# Fitting an antibody to RNA polymerase subunit M

A surface that mixes positive charge, negative charge and oily side chains asks a binder to do several kinds of chemistry at once. This site on DNA-directed RNA polymerase subunit M from Acidianus combined a lysine-rich tail, an acidic loop and a hydrophobic patch. An antibody Fv had to cover it while compensating the polar groups for any water it displaced.

The target, possibly one domain of the full protein: MTNKKEKRTAIITQSDFLYGICVFRGQFLEHLFLDKNKDKLINSFKTSSIYNEVNTFDEDPLLKSICQNILDKLSQKINKIKS

The starting heavy and light variable domains: VH: EVQLVQSGAEVKKPGASVKVSCKASGYTFTFYKIYWVRQAPGQGLEWIGEINILKDKKNFNEKFKSRATLTVDTSTSTAYLELSSLRSEDTAVYYCARGNGMSYWGQGTLVTVSS VL: DIQMTQSPSSLSASVGDRVTITCKASQNVGSYLAWFQQKPGKAPKGLIRSASSLLSGVPSRFSGSGSGTDFTLTISSLQPEDFATYYCQQSDDTPYTFGQGTKVEIK

In silico complex, binder last:
């Protein structure tokens, strides 16, 4: 066996006021980090056990699109609740 | 927009060193790896090494490990490749590239080594 | 080091032709394979990552397939701007080696 299990992929993106880090295995979203403050988001990610499983942030177009859609929906829902 | 802008062409004598810079813009510099690749005239692409800025780790093609130094300056968002003990075989265009999958490339820096 | 062997080394084709380029790895690289296009005097441009994932801004006539050791880049209908040299690269294990290139020329 050549140790070919799927690597964890991290995507960071923003939708409106909301920053997010999506962590995928393949196309499956395993973890989601959210914060209105980018520095707090990054600190939460770096102090998590998940950070040890991620080599670097990635820019896979499919995963970026999935992550962006998730954040777009979440930021829209939060705005509706506040209104 | 992501951009990688490299330093200008260099002409060196055998035994000298060269330091190529790669200035990044349009993204958070520390989040993505910088890769270094070269291409000798009329030849294919050769991977030199990488620097993982987020994890502060470097990996080299063993062929270059004893002569290559990879560094970054995060205050200027600039990566550097230094290659020492130059030989005529090191004549090539040197490229930096960013991120997994090497989606963004610098314009290349021609380094000519001749006596 | 993982050796990457492309076939053919060069080919001549006409606009509108279907072009197929293959890449063989000396060991299993999973899906960690990318394809690049390079025109004379220019930096390489990414086309496909993860064997089959088309990069943003790359025309849909480009597609990739394969896993393990055998990979294929296909151009469904060759256009004038597609005459270039194409490289595969594995990113499974360092050094991340490239294939020797396939030059696609106008017939």
């Amino acid at each position: 066996m050549t140790n070919k299990k799927e690597k964890r992929t991290a995507i960071i993106t923003q939708s409106d006021f909301l920053y997010g880090i999506c962590v995928f295995r393949g196309q499956f979203l395993e973890h989601l980090f959210l914060d209105k403050n980018k520095d707090k988001l990054i600190n939460s990610f770096k102090t998590s056990s998940i950070y040890n499983e991620v080599n670097t942030f990635d820019e896979d177009p499919l995963l970026k699109s999935i992550c962006q859609n998730i954040l777009d929906k979440l930021s829209q829902k939060i705005n509706k609740i506040k209104s | 927009e992501v951009q990688l802008v490299q330093s200008g062409a260099e002409v060196k004598k055998p035994g000298a060193s060269v330091k190529v810079s790669c200035k990044a813009s349009g993204y958070t510099f520390t989040f993505y790896k910088i890769y270094w690749v070269r291409q000798a005239p009329g030849q294919g692409l050769e991977w030199i090494g990488e620097i993982n800025i987020l994890k502060d780790k470097k990996n080299f093609n063993e062929k270059f490990k004893s002569r290559a130094t990879l560094t970054v300056d995060t205050s200027t968002s600039t990566a550097y490749l230094e290659l020492s003990s130059l030989r005529s075989e090191d004549t090539a265009v040197y490229y930096c590239a960013r991120g997994n999958g090497m989606s963004y490339w610098g314009q290349g820096t021609l380094v000519t080594v001749s006596s | 080091d993982i050796q990457m062997t492309q076939s053919p080394s060069s080919l001549s084709a006409s606009v509108g032709d279907r072009v197929t380029i293959t890449c063989k790895a000396s060991q299993n690289v999973g899906s960690y394979l990318a394809w690049f296009q390079q025109k004379p005097g220019k930096a390489p441009k990414g086309l496909i990552r993860s064997a089959s994932s088309l990069l943003s801004g790359v025309p849909s006539r480009f597609s990739g397939s394969g896993s393990g050791t055998d990979f294929t880049l296909t151009i469904s209908s060759l256009q004038p701007e597609d005459f270039a040299t194409y490289y595969c690269q594995q990113s499974d294990d360092t050094p991340y080696t490239f294939g020797q290139g396939t030059k696609v020329e106008i017939k």

All structures and binding changes here were computed, not measured. Residues are numbered sequentially along each chain, without an antibody numbering scheme. Each mutant was built on and compared with the best design so far, called the reference.

## 1. Heavy N52Y

Heavy Asn52, in CDR-H2, hydrogen-bonded to both the backbone and side chain of target Asn55. Following N52Y, the complex was predicted to be more stable, and this mutant became the reference.

The tyrosine lay against target Asn55 and Thr56, while heavy Lys33 gained a backbone hydrogen bond to that threonine. Broader coverage of the loop may have outweighed the lost asparagine bonds.

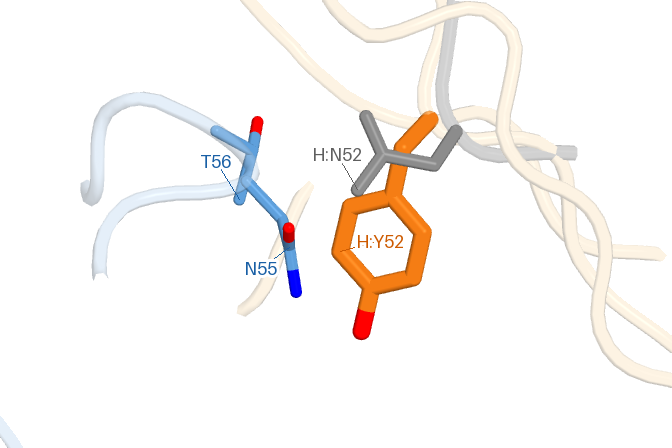
Heavy N52Y beside target Asn55 and Thr56, with the old side chain in gray, the new one in orange and target residues in blue. Each close-up shows one of several predicted models, with close polar atoms joined by dashes; some don't hold up in repeat predictions, and the text doesn't count them.

## 2. Heavy K55E

Heavy Lys55 hydrogen-bonded to the target backbone at Tyr51 and Val54 and rested against target Tyr51 and Asn55. K55E was expected to lower affinity sharply and was discarded.

No reliable binding pose emerged. Lysine can donate hydrogen bonds to backbone carbonyls, whereas glutamate's negative charge would probably be unwelcome beside them.

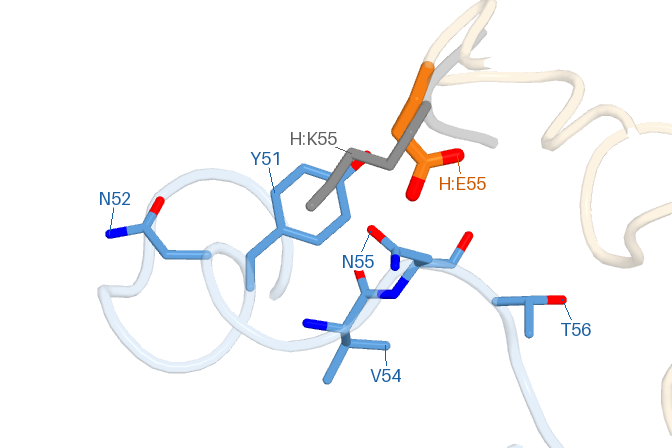
Heavy K55E laid onto the reference pose, near target Tyr51, Val54 and Asn55.

## 3. Light Y32W

Light Tyr32, in CDR-L1, leaned on target Lys7 and hydrogen-bonded to its backbone. For Y32W, the predicted binding verdict was unfavorable, so tyrosine stayed.

Tryptophan still touched target Lys7 but made no hydrogen bond to it. The larger ring apparently could not make up for the missing hydroxyl.

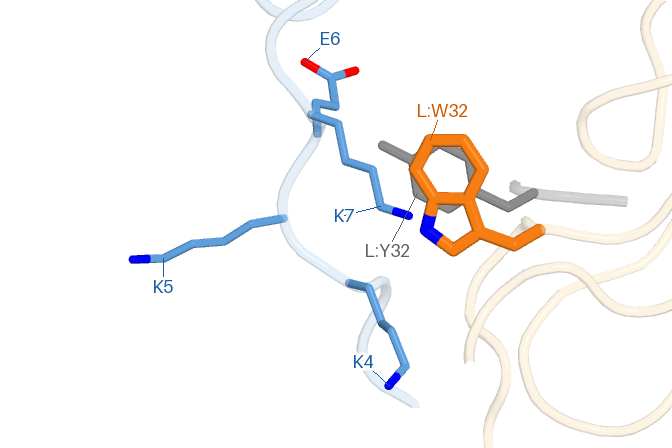
Light Y32W beside target Lys4, Lys5, Glu6 and Lys7.

## 4. Heavy Y32N

Heavy Tyr32, in CDR-H1, sat against target Phe57 and Glu59. The modelled grip of the Y32N mutant loosened greatly, and the reference stood.

The mutant could not be placed on the target with confidence. Asparagine was probably too short and polar to replace a ring that met another aromatic side chain.

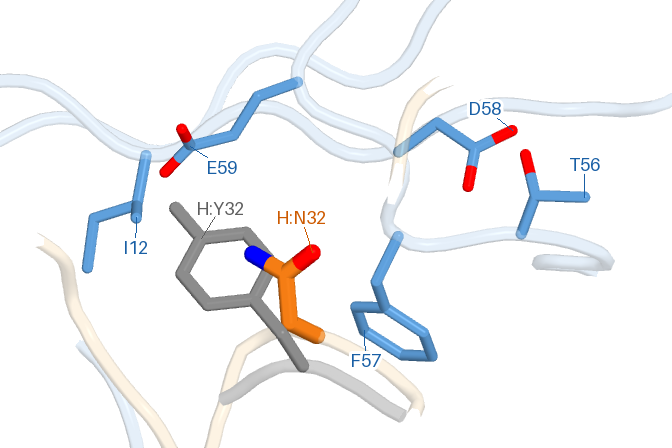
Heavy Y32N with target Phe57, Asp58, Glu59 and their neighbors.

## 5. Heavy K57Q

Heavy Lys57, in CDR-H2, only grazed target Asn55. In the K57Q mutant, the computed interaction was severely weakened, so the lysine was retained.

The bound arrangement became uncertain, and so faint a contact did not explain so large a loss. The positive charge may have mattered at longer range.

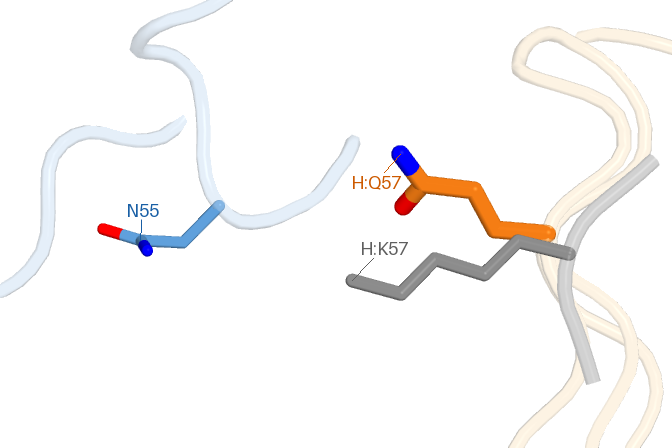
Heavy K57Q next to target Asn55.

## 6. Heavy F31I

Heavy Phe31, in CDR-H1, nestled among target Ile12, Lys38, Ile42 and Phe57, while its backbone hydrogen-bonded to target Thr56 and Phe57. The F31I mutant was predicted to associate less readily than the reference and was dropped.

Isoleucine kept the backbone bonds but, of those four packing partners, reached only Phe57. Contacts elsewhere were both gained and lost. The shorter reach suggested that being hydrophobic was not enough here.

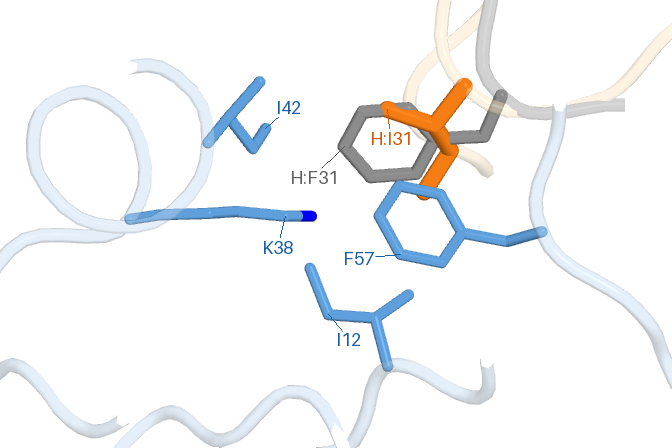
Heavy F31I among target Ile12, Lys38, Ile42 and Phe57.

## 7. Heavy L54Y

Heavy Leu54, in CDR-H2, touched the rings of target Tyr51 and Phe57 and made a backbone hydrogen bond to the former. Following L54Y, the modelled complex was far less stable, and leucine remained.

There was no dependable pose to inspect. A longer, more rigid side chain with a polar tip may have fitted poorly against the two rings.

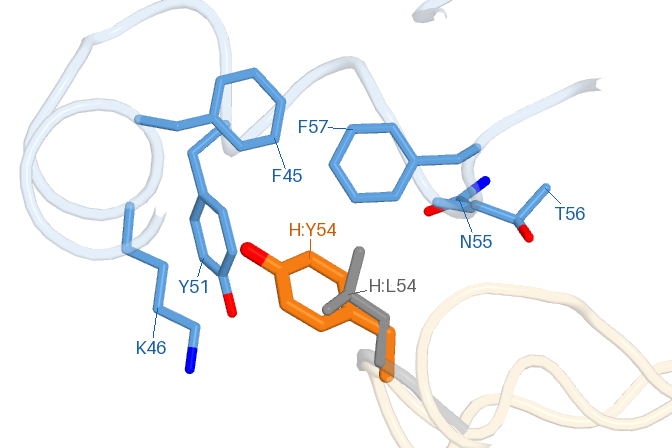
Heavy L54Y with target Phe45, Lys46, Tyr51 and Phe57.

## 8. Heavy Y104M

Heavy Tyr104, in CDR-H3, made only glancing contact with target Glu59. Y104M was expected to leave affinity about intact, and the reference was unchanged.

Methionine found no lasting target contact. This position seemed to contribute little with either side chain.

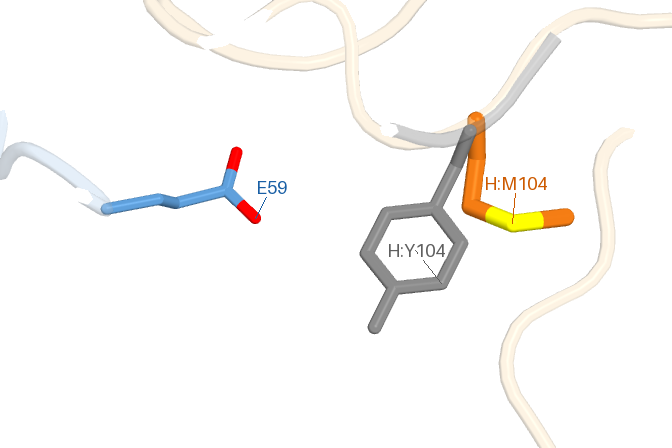
Heavy Y104M near target Glu59.

## 9. Heavy F31S

F31S put a small polar residue in place of heavy Phe31, whose ring contacted target Ile12, Lys38, Ile42 and Phe57. The computed binding verdict was strongly unfavorable, and the substitution was rejected.

Unlike isoleucine, serine yielded no well-defined complex. It plausibly gave up still more packing and was too short to find a compensating partner.

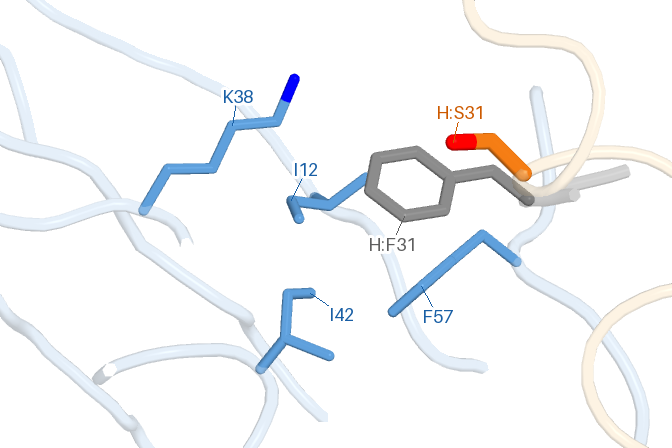
Heavy F31S laid onto the reference pose, with target Ile12, Lys38, Ile42 and Phe57.

## 10. Heavy F31E

F31E replaced the same heavy-chain ring, set among target Ile12, Lys38, Ile42 and Phe57, with an acidic side chain. The predicted grip tightened, and this mutant became the reference, carrying heavy N52Y with it.

Glutamate formed a salt bridge with target Lys38, still packed against target Ile12 and Phe57, and preserved both backbone bonds. Its methylene groups apparently did part of the ring's job while its tip paired with the lysine. Neither isoleucine nor serine could offer that combination.

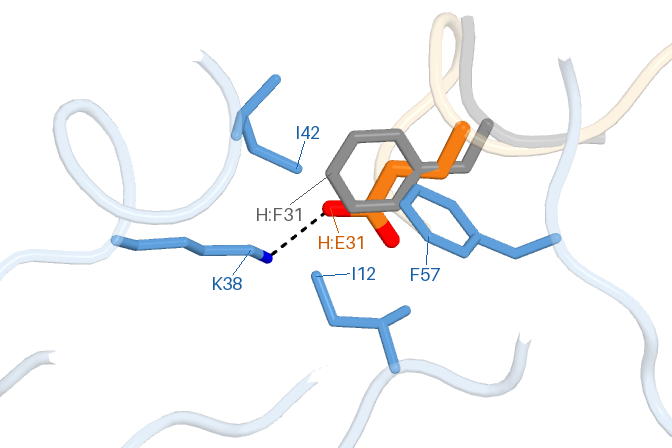
Heavy F31E among target Ile12, Lys38, Ile42 and Phe57.

## 11. Light S53N

Light Ser53, in CDR-L2, had no persistent contact with the target. In the S53N mutant, the predicted interaction was greatly weakened, so serine was kept.

No trustworthy pose resulted, and the contacts offered no explanation for the loss.

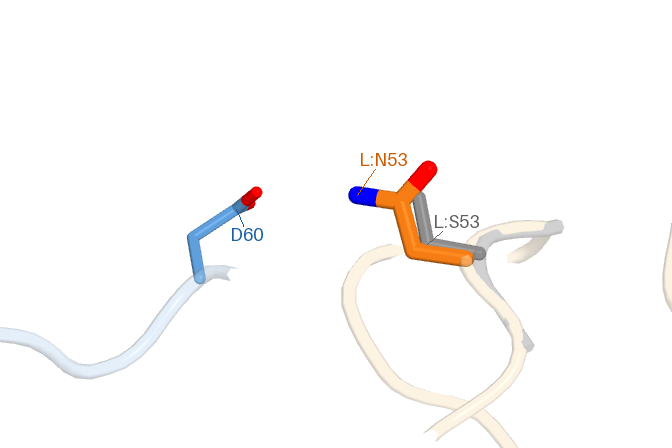
Light S53N laid onto the reference pose, near target Asp60.

## 12. Light D92F

Light Asp92, in CDR-L3, formed salt bridges with target Lys4 and Lys7, plus a backbone hydrogen bond to the latter. The D92F mutant was predicted to associate far less readily and was set aside.

Its position on the target was unresolved. Phenylalanine cannot form salt bridges, so the substitution probably removed an anchor for the basic tail.

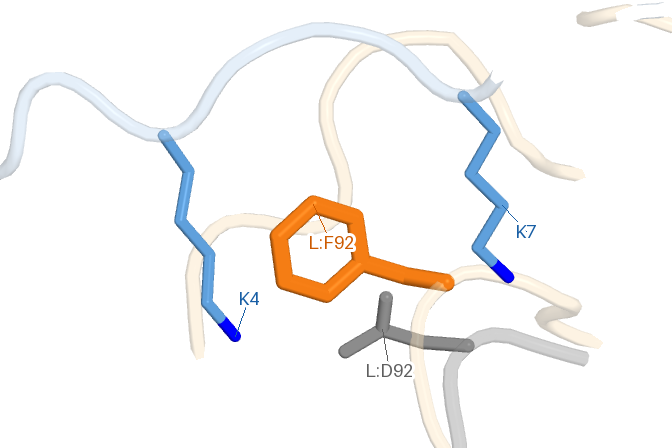
Light D92F beside target Lys4 and Lys7.

## 13. Heavy K55Y

In the current reference, heavy Lys55 lay along target Tyr51 and Asn55, with a backbone hydrogen bond to that tyrosine. Following K55Y, the computed complex was less stable, and the reference held.

The pose shifted, with the new ring meeting target Ile42, Phe45, Tyr51 and Phe57. Meanwhile, heavy Glu31 lost its contact with target Ile12 and its backbone bonds to target Thr56 and Phe57. The added hydrophobic packing seemingly did not repay the disruption of CDR-H1.

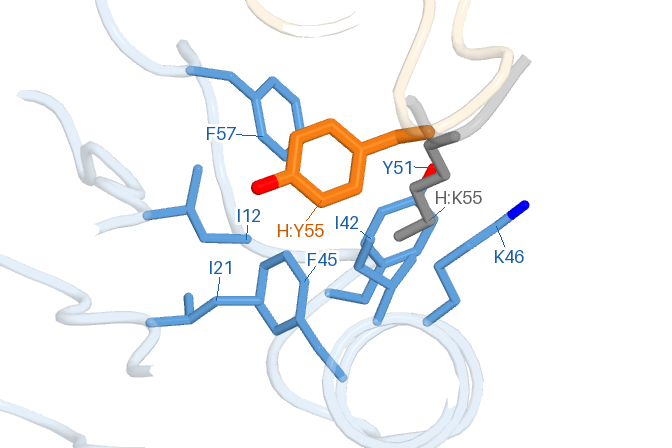
Heavy K55Y with the earlier binder laid onto the new pose, near target Ile42, Phe45, Lys46, Tyr51 and Phe57.

## 14. Heavy R98K

Heavy Arg98, at the base of CDR-H3, formed a salt bridge with target Glu59. R98K was expected to raise affinity, and it joined heavy N52Y and F31E in the reference.

Lysine only brushed target Glu59, so its own contacts did not explain the gain. One possibility was that the slimmer side chain left the glutamate freer to engage other antibody residues.

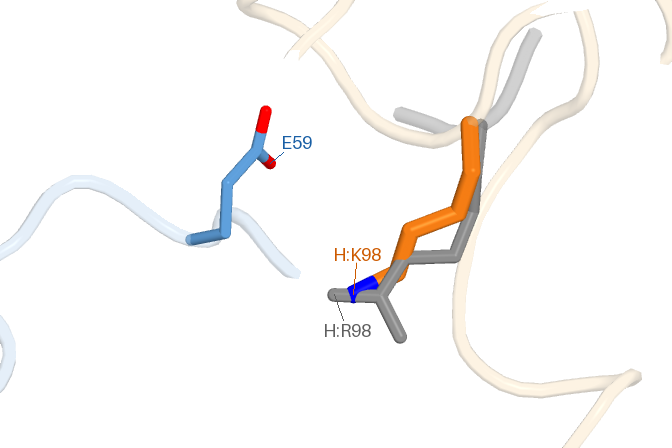
Heavy R98K beside target Glu59.

## 15. Heavy G99R

Heavy Gly99, also in CDR-H3, was in marginal contact with target Glu59. For G99R, the modelled binding verdict was heavily unfavorable, and glycine stayed.

Arginine made no sustained target contact, although heavy Lys98 gained a salt bridge to target Glu59. The loop may have needed glycine's small size or backbone flexibility.

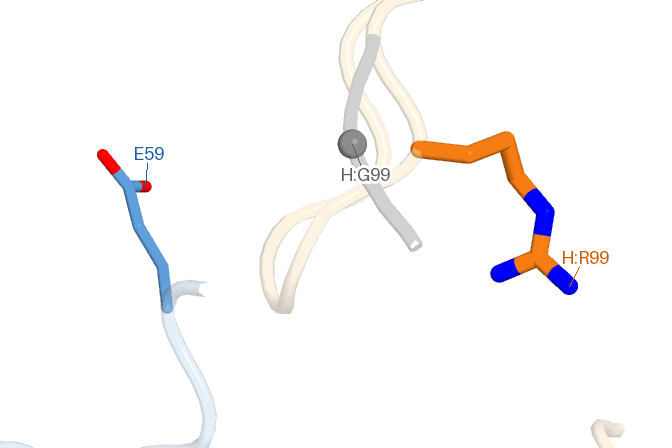
Heavy G99R near target Glu59.

## 16. Heavy K55F

K55F placed a nonpolar ring where heavy Lys55 met target Tyr51 and Asn55. The predicted grip loosened drastically, and the substitution was not adopted.

No clear binding mode appeared. Together with the glutamate and tyrosine results, this suggested that the position benefited from lysine's positive charge, its long flexible shape, or both.

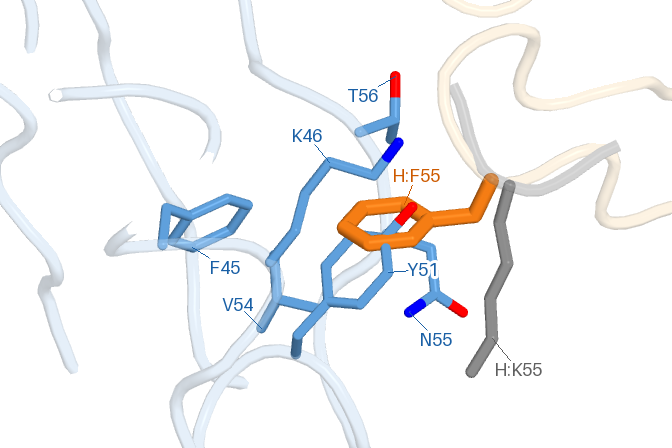
Heavy K55F laid onto the reference pose, near target Phe45, Tyr51 and Asn55.

## The resulting design

The best design was mutant 14, combining heavy F31E, N52Y and R98K. It was predicted to bind far better than the starting antibody, and its interface was modelled with confidence.

Its sequence: VH: EVQLVQSGAEVKKPGASVKVSCKASGYTFTEYKIYWVRQAPGQGLEWIGEIYILKDKKNFNEKFKSRATLTVDTSTSTAYLELSSLRSEDTAVYYCAKGNGMSYWGQGTLVTVSS VL: DIQMTQSPSSLSASVGDRVTITCKASQNVGSYLAWFQQKPGKAPKGLIRSASSLLSGVPSRFSGSGSGTDFTLTISSLQPEDFATYYCQQSDDTPYTFGQGTKVEIK

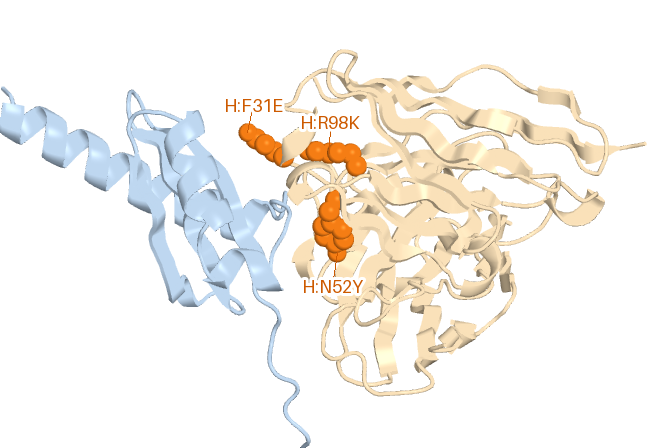
The whole final complex, with the target in pale blue, the antibody in pale orange and the side chains changed by heavy F31E, N52Y and R98K as orange spheres.

## What this target wants from a binder

At the hydrophobic patch, the predictions favored packing combined with charge pairing. Glutamate at heavy position 31 touched target Ile12 and Phe57, paired with target Lys38 and held the loop through backbone bonds. An aromatic heavy Tyr32 and an aliphatic heavy Leu54 also covered target Phe57. Around target Asn55, the preference was for tyrosine at heavy position 52 and lysines at 55 and 57.

The basic tail was best served by an acid at light position 92 and a hydrogen-bonding tyrosine at light position 32. In the final model, light Arg49 formed salt bridges with target Asp58, Glu59 and Asp60, while heavy Asn100, Gly101 and Ser103 supplied hydrogen bonds to that acidic stretch, though none of these four was varied. Nearby, lysine was favored over arginine at heavy position 98.

The predictions argued against short side chains at heavy 31 and 32, aromatic rings at heavy 54 and 55, and removing the charges at heavy 55, heavy 57 or light 92. They also favored leaving heavy Gly99 and light Ser53 alone: having little contact with the target did not make a position safe to change.